Scientist: What is the starting design, and how does it sit on its target?

The target is a cyclic-phosphate processing receiver domain-containing protein from Methylobacterium: MSYRLFLDDERDPPSEGDWDVVRSLEAAQAVVLLRGMPAFVSFDHDLGADDDGKPLATGADFAHWLGGFVLDNGLSLNGFTWSVHSQNPIGAANIDGYLRNLVEWLDRGAR

The starting binder is an 81-residue minibinder: LSEEAELRLRDIEKFARRHPRAGVKVLEEAIEIVYVALKVAEGEEEEDPEVNFNKSFSIEELRIMLERLKEMLKEVKRELQ

This is the structural model for those sequences.
Amino acid sequence: MSYRLFLDDERDPPSEGDWDVVRSLEAAQAVVLLRGMPAFVSFDHDLGADDDGKPLATGADFAHWLGGFVLDNGLSLNGFTWSVHSQNPIGAANIDGYLRNLVEWLDRGAR
Amino acid sequence: LSEEAELRLRDIEKFARRHPRAGVKVLEEAIEIVYVALKVAEGEEEEDPEVNFNKSFSIEELRIMLERLKEMLKEVKRELQ
């Protein structure tokens, strides 16, 4: 069954439809490993810091991990869409650029 | 245990064996997700937007998955020592 994933350490998703909300890279990875590939992901980039004040992993780290998951499992990205709701413009561009390149790469190979 | 549940447990195990330090953190998250889903399914907790973990798994499957994930976590932690 398809699902939508919302990755943000503080904010809640829009009230429309059902979302799985994850607050960290590890939670996002756990949901994907337990549920399979989502139909949609809304990414934040900045996911906070640990108890020592070190920045935690980012939404870009999750995007890269997700690409690896897709490739390792021989999945396609047909029907997969995403948005980046981050106000960090460099992070947003990195996430969007990576995923656009991955989709194009897989489309070339899927023919 | 269903074929889907076995597949998901195998995927988690492969990841955790390949990346044990990250795997500990991911297993801890997976355990929490399954535990809360089980408690919601048993009527012991109210449904939470963060626990919309799919309803493809029965209560009995969730219990088995929870125990399997806990054993995986113990094994991966031992390998890091």
């Amino acid at each position: 069954m398809s699902y939508r994933l919302f990755l943000d350490d503080e904010r809640d998703p829009p009230s429309e439809g059902d979302w799985d909300v994850v607050r960290s890279l590890e939670a996002a990875q756990a949901v994907v490993l337990l549920r399979g590939m989502p139909a949609f992901v809304s990414f934040d980039h900045d996911l906070g810091a640990d108890d020592d004040g070190k920045p935690l992993a980012t939404g870009a780290d999750f995007a890269h991990w997700l690409g690896g998951f897709v490739l390792d499992n021989g999945l396609s990205l047909n029907g997969f869409t995403w948005s980046v709701h981050s106000q960090n413009p460099i992070g947003a561009a990195n996430i969007d650029g990576y995923l656009r390149n991955l989709v194009e790469w897989l489309d070339r190979g899927a023919r | 245990l269903s074929e889907e549940a076995e597949l998901r447990l195998r995927d988690i195990e492969k990841f955790a064996r390949r990346h044990p330090r990250a795997g500990v953190k991911v297993l801890e998250e997976a355990i929490e997700i399954v535990y809360v889903a089980l408690k919601v399914a048993e009527g012991e907790e109210e449904e939470d937007p963060e626990v919309n973990f799919n309803k493809s798994f029965s209560i009995e499957e969730l219990r088995i998955m929870l125990e399997r994930l806990k054993e995986m976590l113990k094994e991966v932690k031992r390998e890091l020592q």

Colleague: The binder's first two helices lie against a target helix. Binder Arg8, Ile12, Ala30, Ile33 and Val34 surround target Leu34, while binder Val26 meets target Glu26, Gln29 and Ala30. In a binder loop, Glu50 forms a salt bridge with target Arg23, and Phe53 rests on target Leu34 and Arg35. All structures and effects here are computed predictions, not measurements.

Scientist: What does K14R do in the binder's first helix?

Colleague: It is predicted to leave stability about the same. Lys14 has no lasting target contact, whereas arginine hydrogen-bonds to target Asn73. That bond brings no evident benefit, so the starting design remains the baseline.

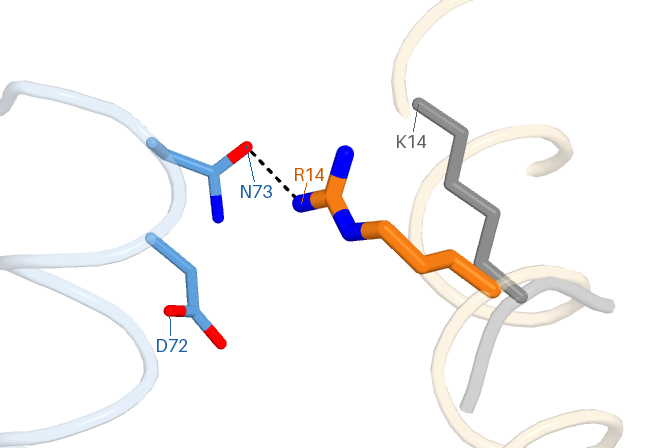
K14R beside target Asp72 and Asn73, with the old side chain gray, the new one orange and target residues blue. Each close-up shows one of several predicted models, with close polar atoms joined by dashes; some don't hold up in repeat predictions, and the text doesn't count them.

Scientist: And I12Y, in the same helix?

Colleague: That is predicted to destabilize the complex greatly. Tyrosine keeps isoleucine's contacts with target Leu33 and Leu34 and adds hydrogen bonds to the target backbone. However, binder Ala30 loses target Leu34, and binder Ile33 loses target Ala30. The bulky ring probably disrupts the neighboring packing.

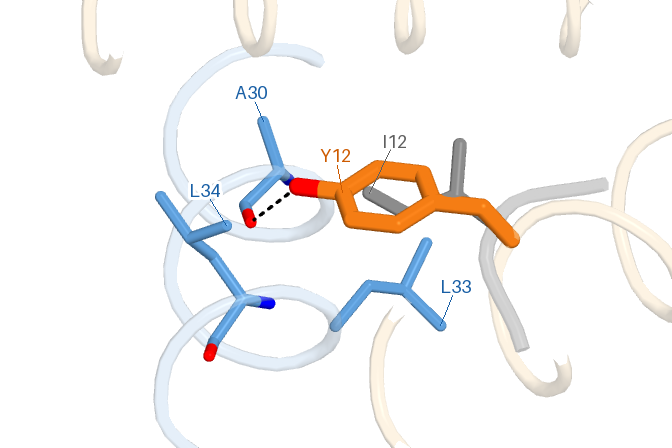
I12Y with target Ala30, Leu33 and Leu34.

Scientist: What about K25R in the second helix?

Colleague: Predicted stability hardly moves. Lysine already lies against target Glu26, and arginine adds a salt bridge to it. Exposed charge pairs compete with water, which may explain the lack of gain.

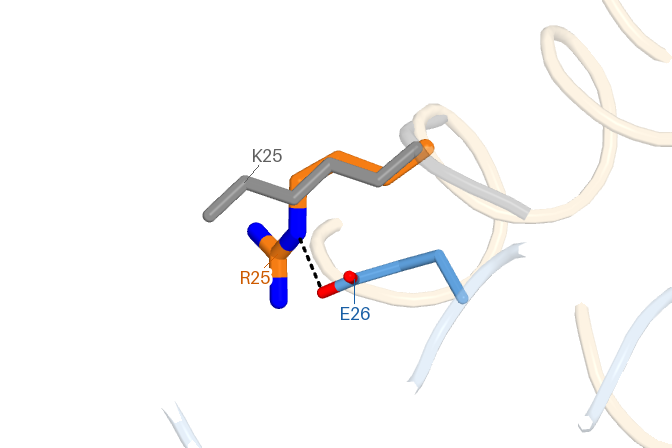
K25R with target Glu26.

Scientist: How does N54K fare in the loop?

Colleague: The complex is expected to be about as stable as before. Asn54 has no consistent partner on the target, and lysine only grazes target Asp18 and Arg35.

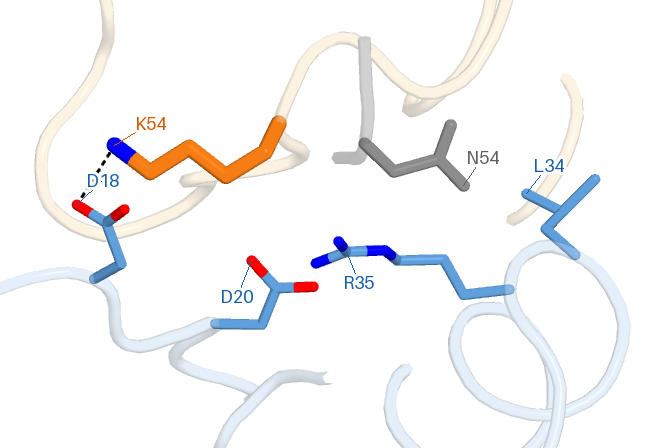
N54K with target Asp18, Asp20, Leu34 and Arg35.

Scientist: What happens with V26H in the second helix?

Colleague: A large destabilization is predicted. Valine fits against target Glu26, Gln29 and Ala30, but with histidine the binder cannot be placed reliably. I infer that this spot is too tight for a larger, polar ring.

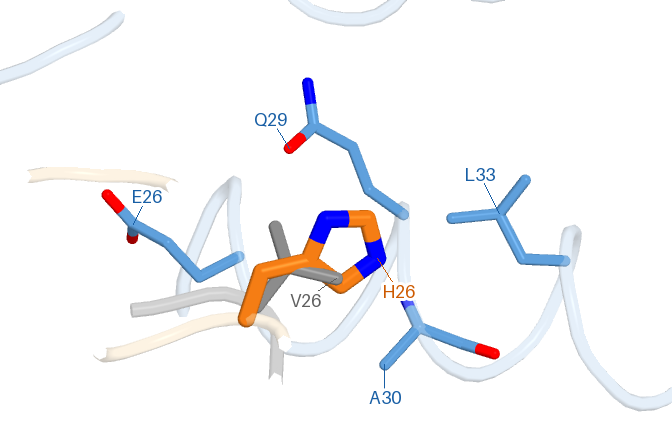
V26H with target Glu26, Gln29, Ala30 and Leu33.

Scientist: And N52H in the loop?

Colleague: This substitution is predicted to stabilize the complex. Asparagine only brushes target Asp18, Trp19, Asp20 and Arg35. Histidine hydrogen-bonds to Asp20, and its backbone bonds to Asp20 and Arg35. Binder Val51 also settles against target Val31, so the loop may be better seated overall. This design becomes the baseline.

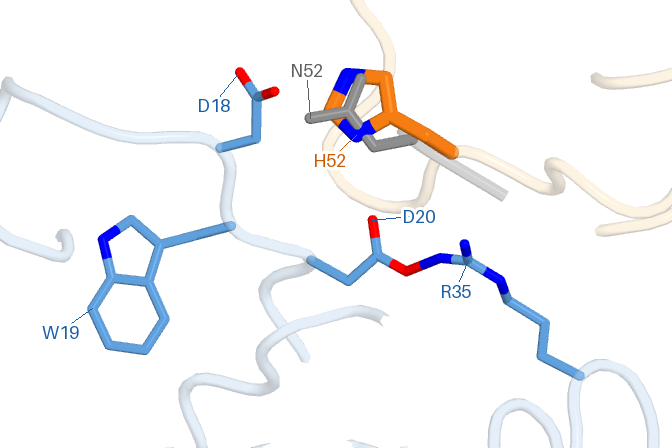
N52H with target Asp18, Trp19, Asp20 and Arg35.

Scientist: What does M65V do in the third helix?

Colleague: It makes no appreciable difference to the prediction. Methionine only skims target Leu34, and the shorter valine makes no regular contact, so little seems to be at stake.

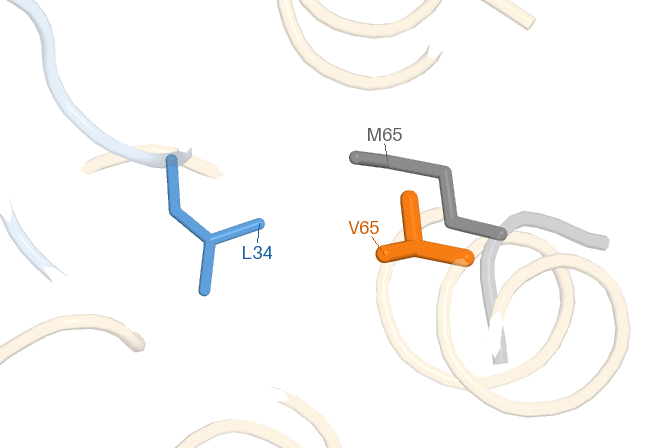
M65V with target Leu34.

Scientist: How about E29W in the second helix?

Colleague: The complex is predicted to be destabilized. Tryptophan touches target Glu26 and Ala27, as glutamate does, and binder Arg8 gains contact with target Arg35. But binder Val51 leaves target Val31, and binder His52 loses a hydrogen bond to target Asp20. The large ring may shift the binder enough to unsettle the loop.

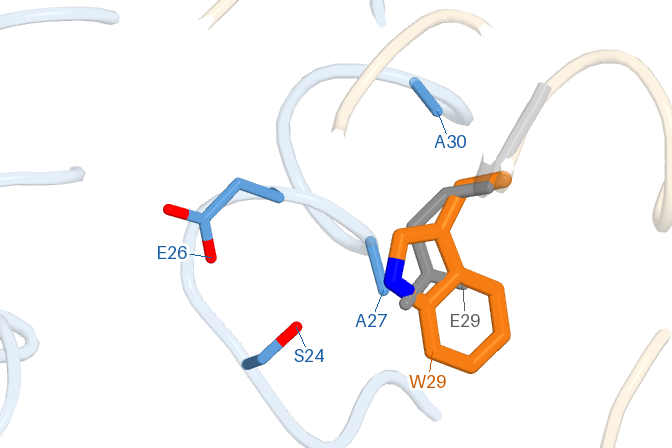
E29W with target Ser24, Glu26, Ala27 and Ala30.

Scientist: And R8K in the first helix?

Colleague: Stability is predicted to hold steady. Both residues lean on target Leu34, presumably through the hydrocarbon stretch that arginine and lysine share.

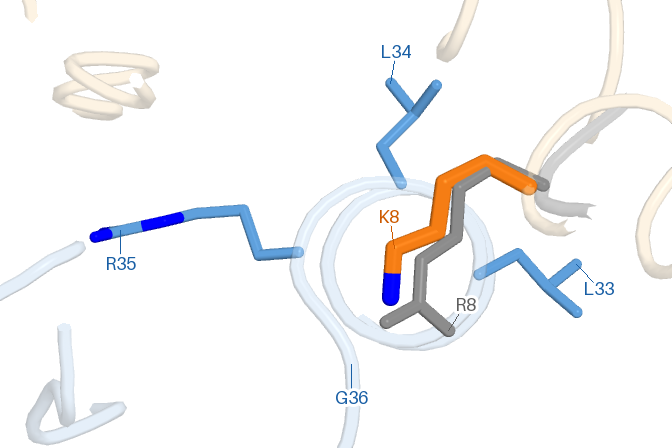
R8K with target Leu33, Leu34, Arg35 and Gly36.

Scientist: What comes of S56V in the loop?

Colleague: Valine is predicted to stabilize the complex. Serine has no persistent target contact, while valine nestles against target Arg35. Arginine's long stem offers a nonpolar surface, and covering it plausibly outweighs the backbone hydrogen bond that binder His52 loses to the same residue. The baseline now carries N52H/S56V.

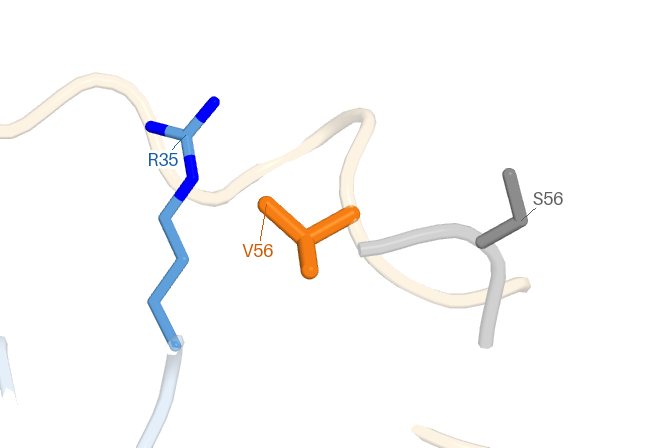
S56V with target Arg35.

Scientist: What about R21H in the second helix?

Colleague: The predicted effect is negligible. Neither arginine nor histidine engages the target consistently from this position.

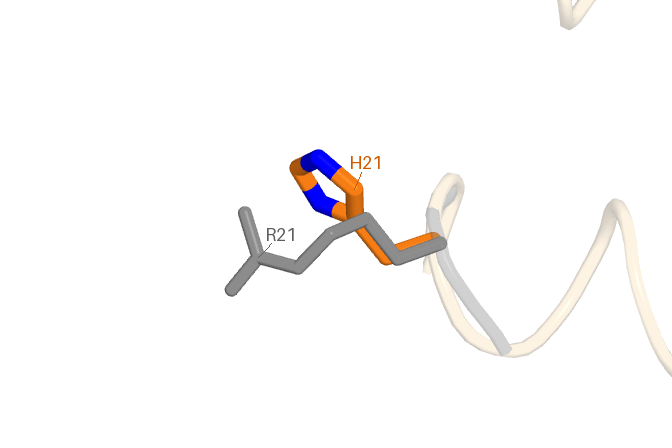
R21H, with no target residue near enough to be drawn.

Scientist: And A30Y, further along that helix?

Colleague: It is predicted to destabilize the complex severely. The binder's alanine tucks against target Leu34, and the tyrosine design has no dependable binding arrangement. The helices probably approach too closely here to admit an aromatic ring.

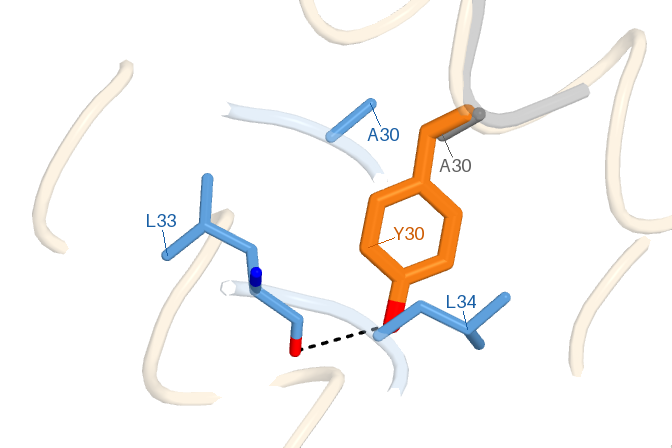
Binder A30Y with target Ala30, Leu33 and Leu34.

Scientist: How does I12V fare?

Colleague: Predicted stability is essentially unchanged. Valine keeps the contact with target Leu33 but no longer reaches target Leu34. Taken with the tyrosine design, this suggests that the position tolerates a little trimming much better than added bulk.

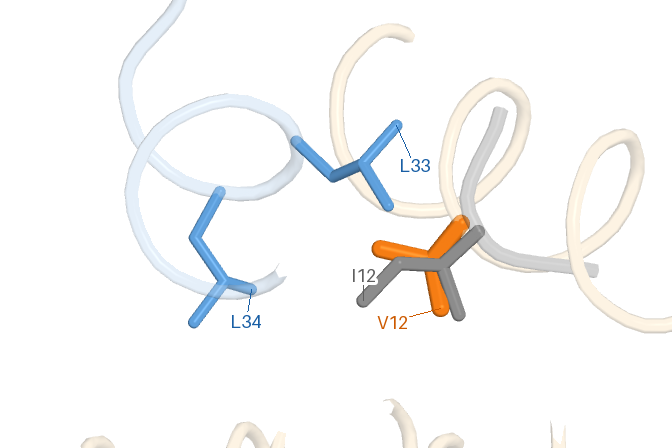
I12V with target Leu33 and Leu34.

Scientist: What does H52Y do in the loop?

Colleague: Tyrosine is predicted to destabilize the complex. In the baseline, histidine hydrogen-bonds to target Asp20 and the backbone of target Trp19. Tyrosine gives up those bonds and lies against target Asp18 and Arg35, while binder Val51 loses target Val31. The bigger ring seems to pull the loop out of place.

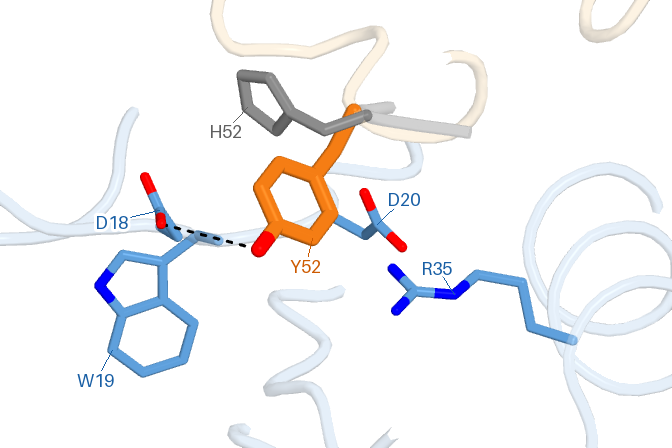
H52Y with target Asp18, Trp19, Asp20 and Arg35.

Scientist: And its neighbor, F53I?

Colleague: The design is predicted to be about as stable as the baseline. Isoleucine covers target Leu34 and Arg35 just as phenylalanine does, and binder Val51 picks up target Asp20. A sizable nonpolar side chain appears sufficient, aromatic or not.

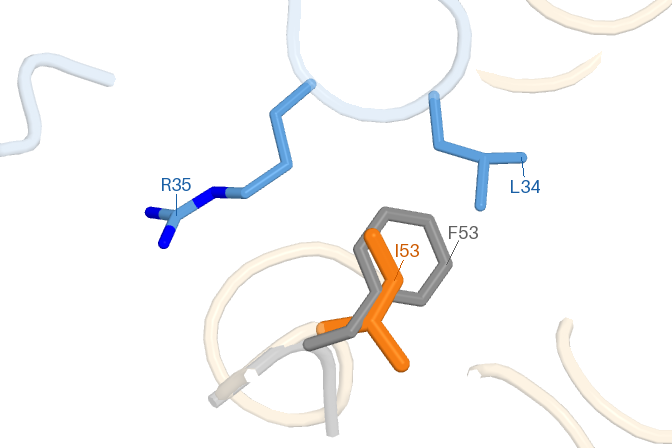
F53I with target Leu34 and Arg35.

Scientist: What does K25R do on the current baseline?

Colleague: Again, no real change in stability is predicted. Arginine keeps lysine's contact with target Glu26 and adds the salt bridge, but the baseline retains lysine.

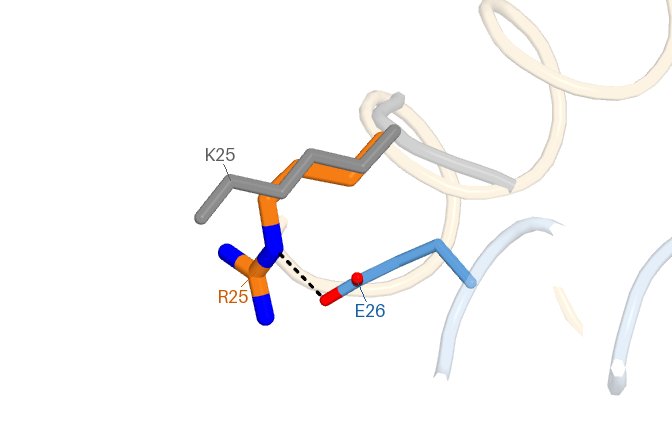
K25R with target Glu26.

Scientist: And H52N, which restores the original residue?

Colleague: It is predicted to leave stability roughly where it is. Asparagine keeps the backbone hydrogen bond to target Asp20, though histidine's other bonds to Asp20 and Trp19 disappear. So histidine's earlier advantage is not evident once binder Val56 is present. Perhaps either substitution can seat the loop, but the contacts do not settle that. His52 stays in the baseline.

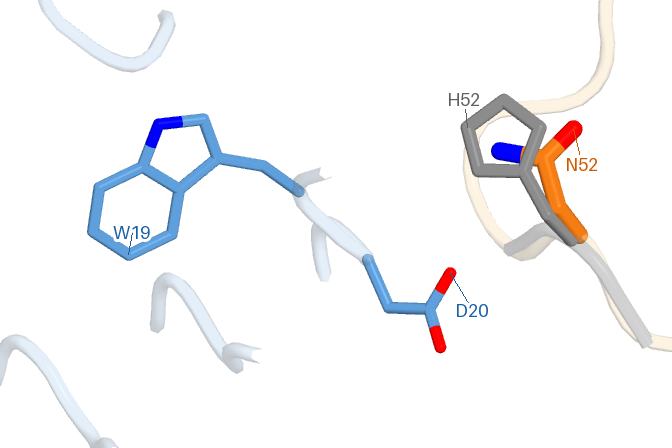
H52N with target Trp19 and Asp20.

Scientist: Which design is best overall?

Colleague: The one carrying N52H/S56V, which is predicted to form a much more stable complex than the starting design, with a confidently modelled interface.

Its sequence is: LSEEAELRLRDIEKFARRHPRAGVKVLEEAIEIVYVALKVAEGEEEEDPEVHFNKVFSIEELRIMLERLKEMLKEVKRELQ

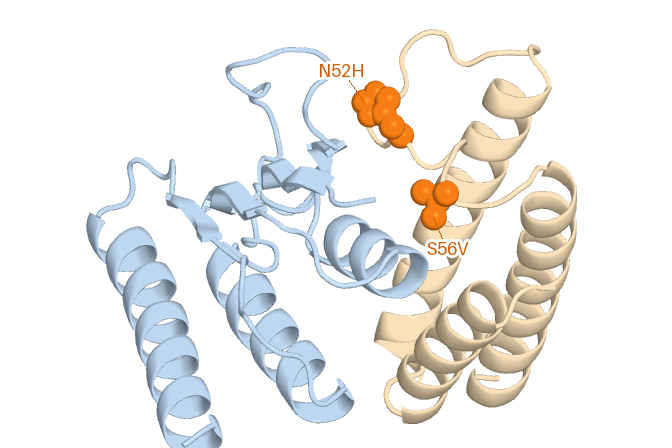
The final complex, with the target pale blue, the binder pale orange and the side chains that differ from the start as orange spheres.

Scientist: So what does this target want from a binder?

Colleague: The predictions favor a close, largely nonpolar fit around target Ala30, Leu33 and Leu34. On the binder, that means alanine at 30, valine at 26 and isoleucine or valine at 12. Binder Phe15, Ile33 and Val34 also line this surface, though no design varies them, and either arginine or lysine serves at binder position 8.

In the binder's loop, they favor phenylalanine or isoleucine at 53 and valine at 56, both against target Arg35. Position 52 suits histidine or, alongside Val56, asparagine, with its backbone bonded to target Asp20. Binder Glu50 and Val51 extend the contact to target Val21, Arg23 and Val31.

They disfavor larger rings at binder positions 12, 26 and 30 most strongly, and also tryptophan at 29 and tyrosine at 52. An extra hydrogen bond or salt bridge from binder position 14 or 25 brings no predicted gain.